# Reading a nanobody interface, round by round

The target is an HTH marR-type domain-containing protein from Candidatus Thorarchaeota, or possibly one domain of it.

Target sequence: MAFQLPGSALVVLRSLARSGPMSPKEITSTTKLPPRTVSSAIKRLSRLRLLRRVPDLQDMRKCLYGPNLEVAKEMVTKYGSDSMVAVQLSLILAVR

Starting nanobody, numbered sequentially along the chain: EVQLVESGGGLVQAGGSLRLSCVASGISSSLYEVAWYRQPPGNERDWVATIEGTLTDYADSVKGRFTVSRDNAKNTLYLQMNSLEPEDTATYYCWDFVRDIWGQGTLVTVSS

All structures and effects on binding described here are computed predictions, and none comes from a laboratory measurement.

## Round 1: F97L

F97L leaves the binder's predicted hold on the target far looser than that of the parent, the best design so far. In the starting nanobody, F97 of CDR3 rests against the target's S8 and L33. Leucine is also hydrophobic, but smaller and without the flat ring, and the variant yields no reliable bound arrangement. The lost packing may matter in this particular parent, so F97 stays.

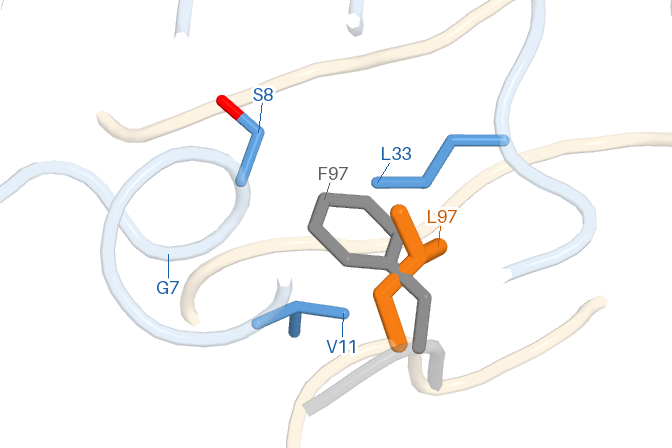
F97L overlaid on the parent's pose, with the old side chain in gray, the new one in orange, and target residues G7, S8, V11 and L33 in blue. Dashes in these pictures mark polar contacts in a single prediction; some don't hold up in repeat predictions, and the text doesn't count them.

## Round 2: D57N

With D57N, predicted binding weakens sharply. D57, in CDR2, forms a salt bridge with the target's R36, and the mutant cannot be placed on the target with confidence. Asparagine has nearly the size and shape of aspartate but no charge, which points to the negative charge as the useful feature. The mutation is dropped.

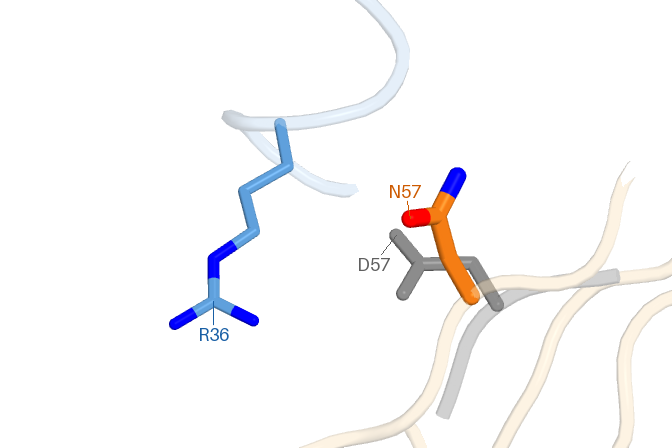
D57N shown with target residue R36.

## Round 3: D57H

Think of D57H as a major downgrade to predicted binding. Histidine puts a bulkier, mostly neutral ring where the CDR2 aspartate pairs with the target's R36, and again no dependable complex emerges. Histidine can form hydrogen bonds, but that ability apparently cannot stand in for the salt bridge. The parent keeps D57.

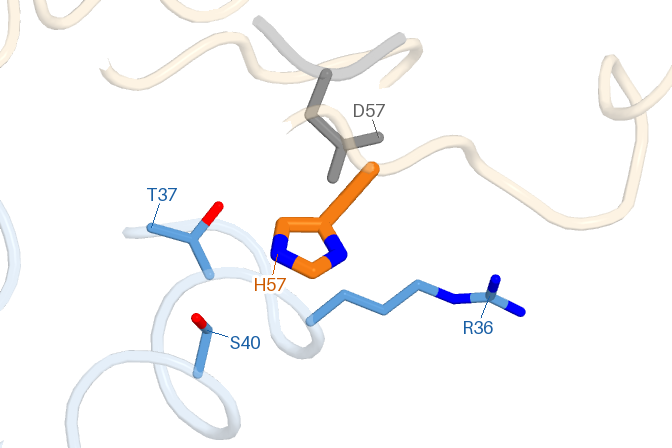
D57H with target residues R36, T37 and S40.

## Round 4: E33V

E33V is likely, relative to the parent, to be very detrimental to binding. The binder's E33, in CDR1, lies against the target's G7, while the valine variant has no trustworthy pose. Glycine has no side chain, so a residue packing there comes close to polar backbone atoms. A branched, nonpolar valine may be a poor partner for such a surface, and it is not retained.

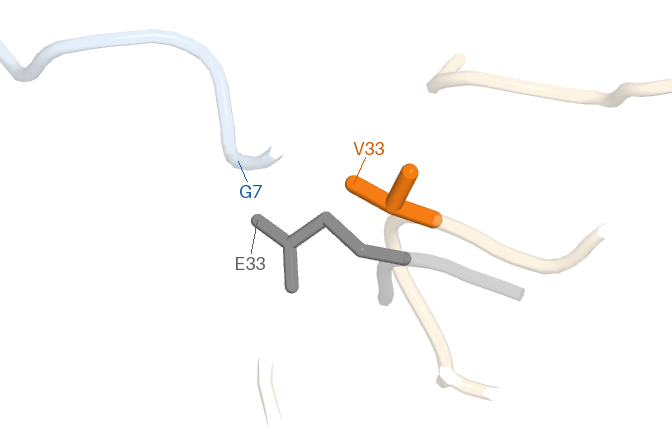
E33V beside target residue G7.

## Round 5: V98L

Applied to this binder, V98L is predicted to be strongly detrimental to binding. V98 of CDR3 packs against the target's G7 and uses its own backbone to hydrogen-bond with the target's R14. With leucine, the binder's position becomes uncertain. One plausible reading is that the longer side chain fits poorly so close to the target's helix. Valine remains.

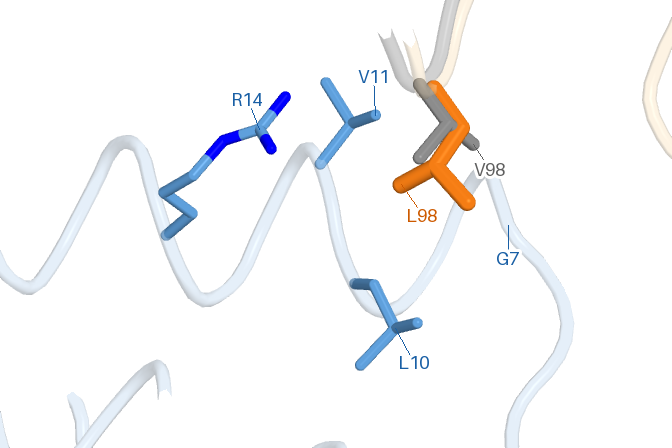
V98L with target residues G7, L10, V11 and R14.

## Round 6: Y32F

Here's my read on Y32F: probably no real difference in predicted affinity. Neither tyrosine nor phenylalanine at this CDR1 position makes a consistent contact with the target, so removing the hydroxyl presumably costs little. The neighboring binder residue E33 loses its packing against the target's G7, without an evident overall effect. With nothing gained, the parent is unchanged.

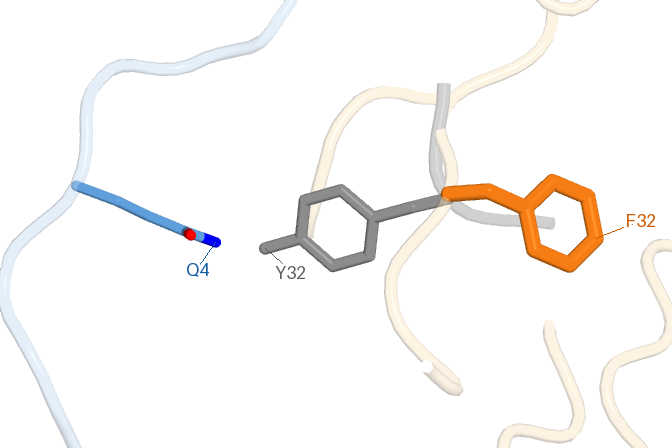
Y32F shown with target residue Q4.

## Round 7: V98I

V98I makes the binder's modelled grip much looser than the parent's. Isoleucine keeps valine's branching near the backbone and adds just one carbon. Even so, the parent's CDR3 contacts with the target's G7 and R14 give way to an unresolved pose. Since leucine also fares badly, size looks more important than branching pattern here. The mutation is discarded.

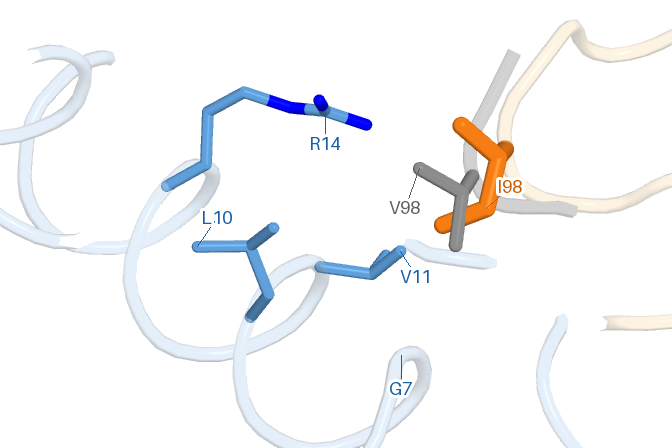
V98I with target residues G7, L10, V11 and R14.

## Round 8: E33D

With E33D, predicted binding improves greatly. The CDR1 residue packs against the target's G7 both before and after, so the contacts alone do not explain the gain. Aspartate keeps the negative charge on a side chain that is one carbon shorter and less flexible. It may sit more comfortably near the start of the target's helix, where exposed backbone NH groups often welcome a carboxylate. The D33 design becomes the parent.

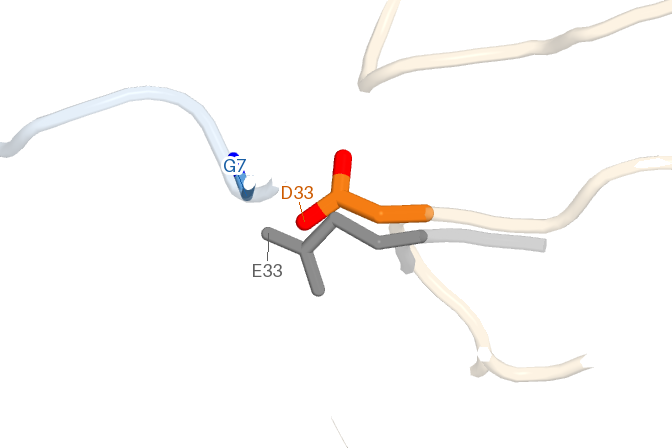
E33D beside target residue G7.

## Round 9: V98L

Think of V98L, now on the D33 parent, as a downgrade to predicted binding. This time there is a pose to inspect. The backbone hydrogen bond to the target's R14 survives, but the CDR3 side chain trades the target's G7 for L10. Two leucines in contact sound attractive, yet the extra length may make the loop fit less well. A new hydrophobic contact does not guarantee a gain, and V98 stays.

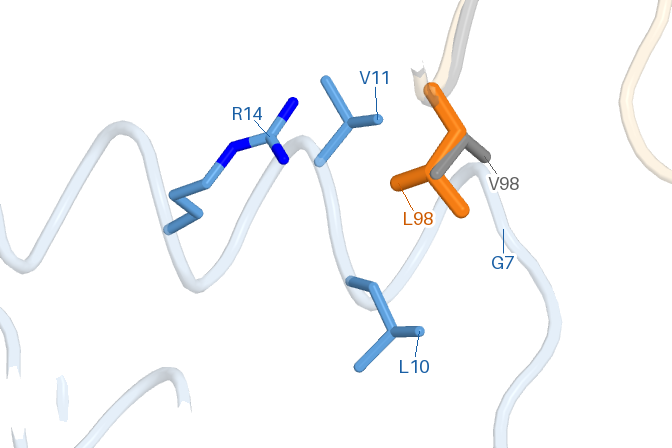
V98L with target residues G7, L10, V11 and R14.

## Round 10: D57G

Compared with the parent, D57G is expected to be highly detrimental to binding. Glycine removes the CDR2 side chain that pairs with the target's R36 and also makes the backbone more flexible. No convincing bound structure results. Asparagine, histidine and glycine differ widely in shape but all lack the negative charge, which strengthens the case for the salt bridge. D57 is kept.

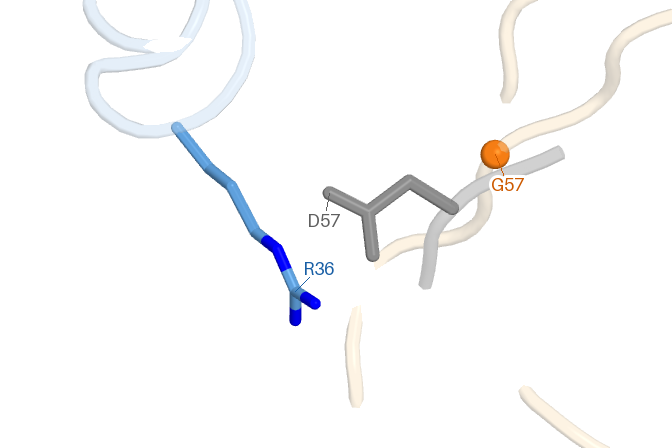
D57G shown with target residue R36.

## Round 11: F97L

Applied to the D33 parent, F97L is predicted to be beneficial for binding. F97 touches the target's G7, S8 and L33, whereas L97 packs against G7 and V11 and adds a backbone hydrogen bond to R14. Other binder residues adjust too. W95 shifts from the target's K32 to V11, V98 shifts from G7 to L10, and Y37 gains packing against K32.

The smaller side chain seems to let CDR3 settle differently along the target's helix. The same mutation is heavily penalized in round 1, and the two parents differ only by E33D, so the value of one residue can depend on another. L97 is carried forward alongside D33.

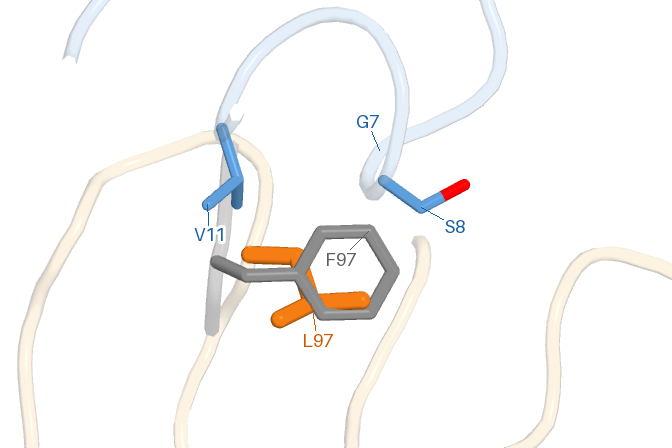
F97L with target residues G7, S8 and V11, the earlier binder overlaid on the variant's pose.

## Round 12: D33F

My read on D33F is a probable large loss in predicted affinity. In the current parent, D33 of CDR1 both packs against the target's G7 and hydrogen-bonds to its backbone. Phenylalanine's side chain cannot make that bond and needs much more room, and the variant has no well-defined placement. Together with the valine result, this suggests that the site prefers a short acidic residue to a hydrophobic one. D33 remains.

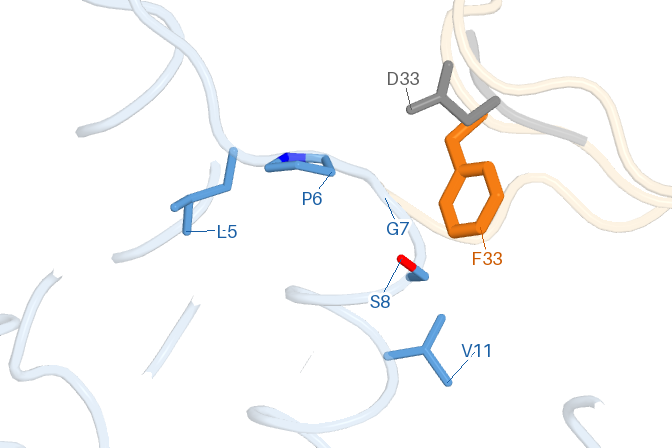
D33F with target residues L5, P6, G7, S8 and V11.

## Round 13: E52M

E52M leaves the computed hold on the target far looser than the parent's. E52, in CDR2, hydrogen-bonds to the backbone of the target's G7 and S8 and to the S8 side chain, and also packs against S8. Methionine has a similar reach but no carboxylate, and the mutant's pose is unreliable. The likely lesson is that filling the space is not enough where the target presents hydrogen-bond donors. E52 stays.

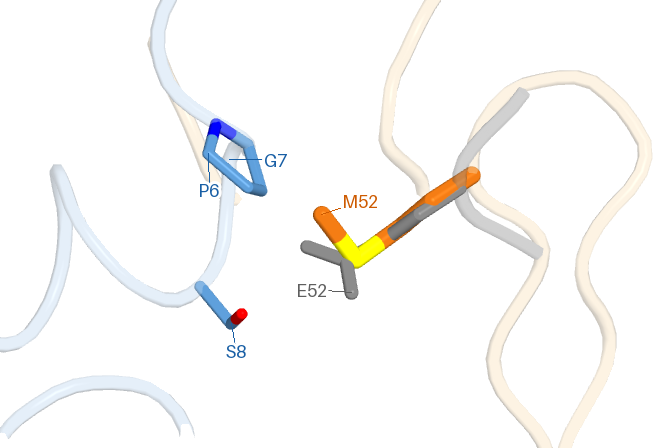
E52M overlaid on the parent's pose, with target residues P6, G7 and S8.

## Round 14: D100Y

With D100Y, modelled binding weakens a great deal. D100 of CDR3 lies against the target's R14 and forms salt bridges with R14 and R18. Tyrosine packs against V11 and R14 but gives up the charge pairing, and the binder's L97 and V98 lose their backbone hydrogen bonds to R14. A new salt bridge between the binder's E44 and the target's K32 does not compensate. Aspartate may help hold R14 where the loop can engage it, and the parent retains it.

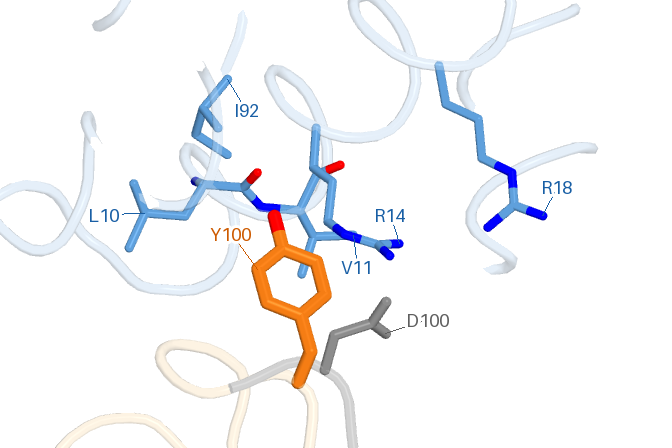
D100Y with target residues L10, V11, R14, R18 and I92.

## Round 15: D100E

Think of D100E as a steep downgrade in predicted binding. Glutamate preserves the packing against the target's R14 and the salt bridges with R14 and R18. Elsewhere, the binder's L97 gains contact with the target's S8, and Y37 loses its packing against K32. These small shifts do not account for so large a drop. The extra carbon may disturb the geometry of CDR3, so the right charge alone appears insufficient. The mutation is set aside.

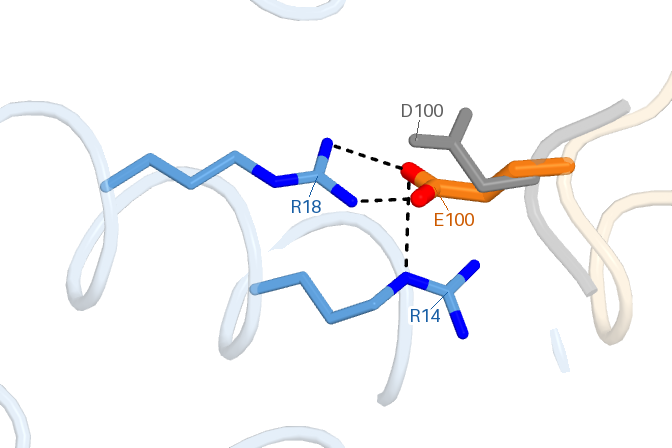
D100E with target residues R14 and R18.

## Round 16: V98P

V98P is likely, relative to the parent, to be about neutral for predicted binding. The CDR3 side chain moves from the target's L10 to G7, and the backbone hydrogen bond to R14 persists. Proline has no backbone NH, so its part in that bond must come from the carbonyl oxygen. Like valine, it is compact, which may be why it is tolerated where leucine and isoleucine are not. It offers no clear advantage, and V98 stays.

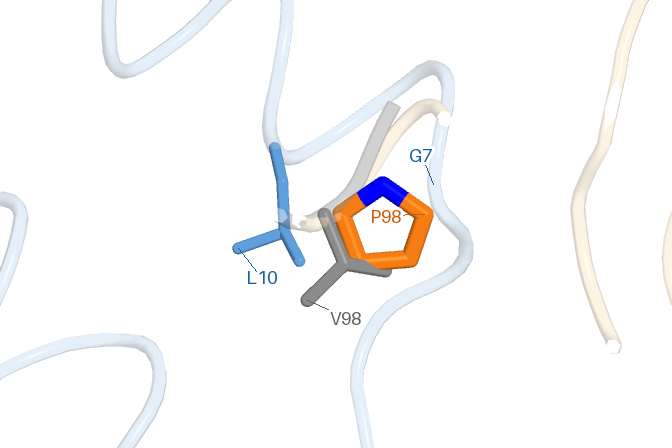
V98P with target residues G7 and L10.

## Round 17: W95R

Applied to this parent, W95R is predicted to be beneficial for binding. W95, at the base of CDR3, packs against the target's V11, while arginine instead hydrogen-bonds to the backbone of T31. That residue lies at the end of a helix, where free carbonyl oxygens can suit a positively charged donor.

The gain comes even though the binder's L97 loses its backbone bond to the target's R14 and D100 loses its salt bridge with R18. The new hydrogen bond, perhaps helped by removal of the bulky ring, seems to outweigh those losses. R95 joins D33 and L97 in the parent.

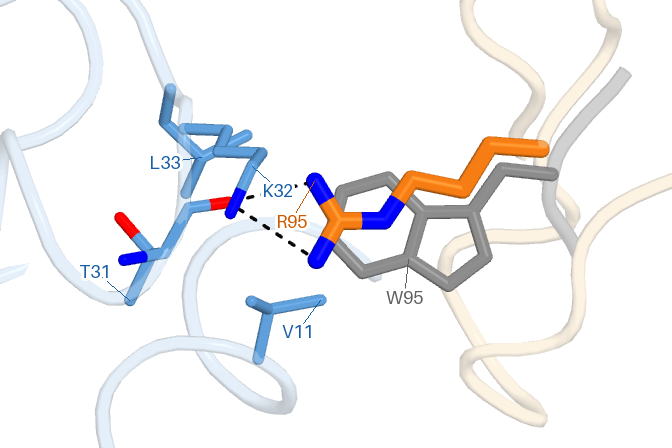
W95R with target residues V11, T31, K32 and L33.

## Round 18: D100Y

Here's my read on D100Y in the R95 parent: probably a large loss in predicted affinity. D100 of CDR3 still packs against the target's R14 and forms a salt bridge with it, and with tyrosine no credible complex is found. The penalty persists although the parent no longer has the R18 bridge, which suggests that R14 is the more important partner. D100 is kept.

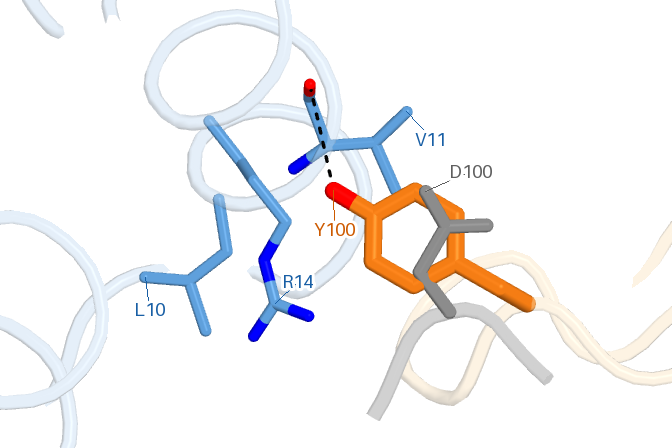
D100Y with target residues L10, V11 and R14.

## The resulting design

The best design overall carries E33D, F97L and W95R. It is predicted to bind far better than the starting nanobody, and its interface is modelled with confidence.

Its sequence: EVQLVESGGGLVQAGGSLRLSCVASGISSSLYDVAWYRQPPGNERDWVATIEGTLTDYADSVKGRFTVSRDNAKNTLYLQMNSLEPEDTATYYCRDLVRDIWGQGTLVTVSS

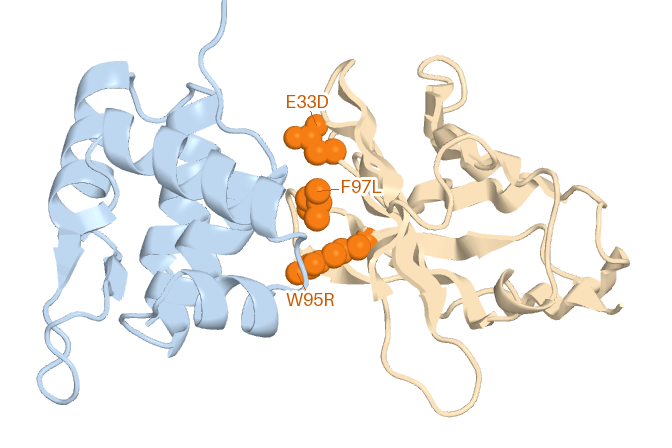
The whole final complex, with the target in pale blue, the binder in pale orange, and side chains that differ from the start as orange spheres.

## What this target wants from a binder

The predictions favor well-placed acidic side chains. At the start of the target's helix, the binder's D33 hydrogen-bonds to the G7 backbone, and E52 engages G7 and S8. The binder's D57 pairs with the target's R36, and D100 pairs with R14. Length matters along with charge, since aspartate is strongly preferred to glutamate at both 33 and 100.

In CDR3, the predictions favor modest hydrophobic residues. With D33 in place, leucine at 97 suits the target's G7 and V11. Position 98 takes a compact valine or proline whose backbone bonds to the target's R14. At 95, arginine reaching the target's T31 backbone is preferred to tryptophan.

The binder's Y37 on the target's K32, W47 on P34, and the Y58 backbone bond to R36 complete the modelled interface, though no mutation tests them. The changes to avoid, according to these predictions, are removing the charge at binder positions 33, 52, 57 or 100, lengthening the acid at 33 or 100, and enlarging the side chain at 98.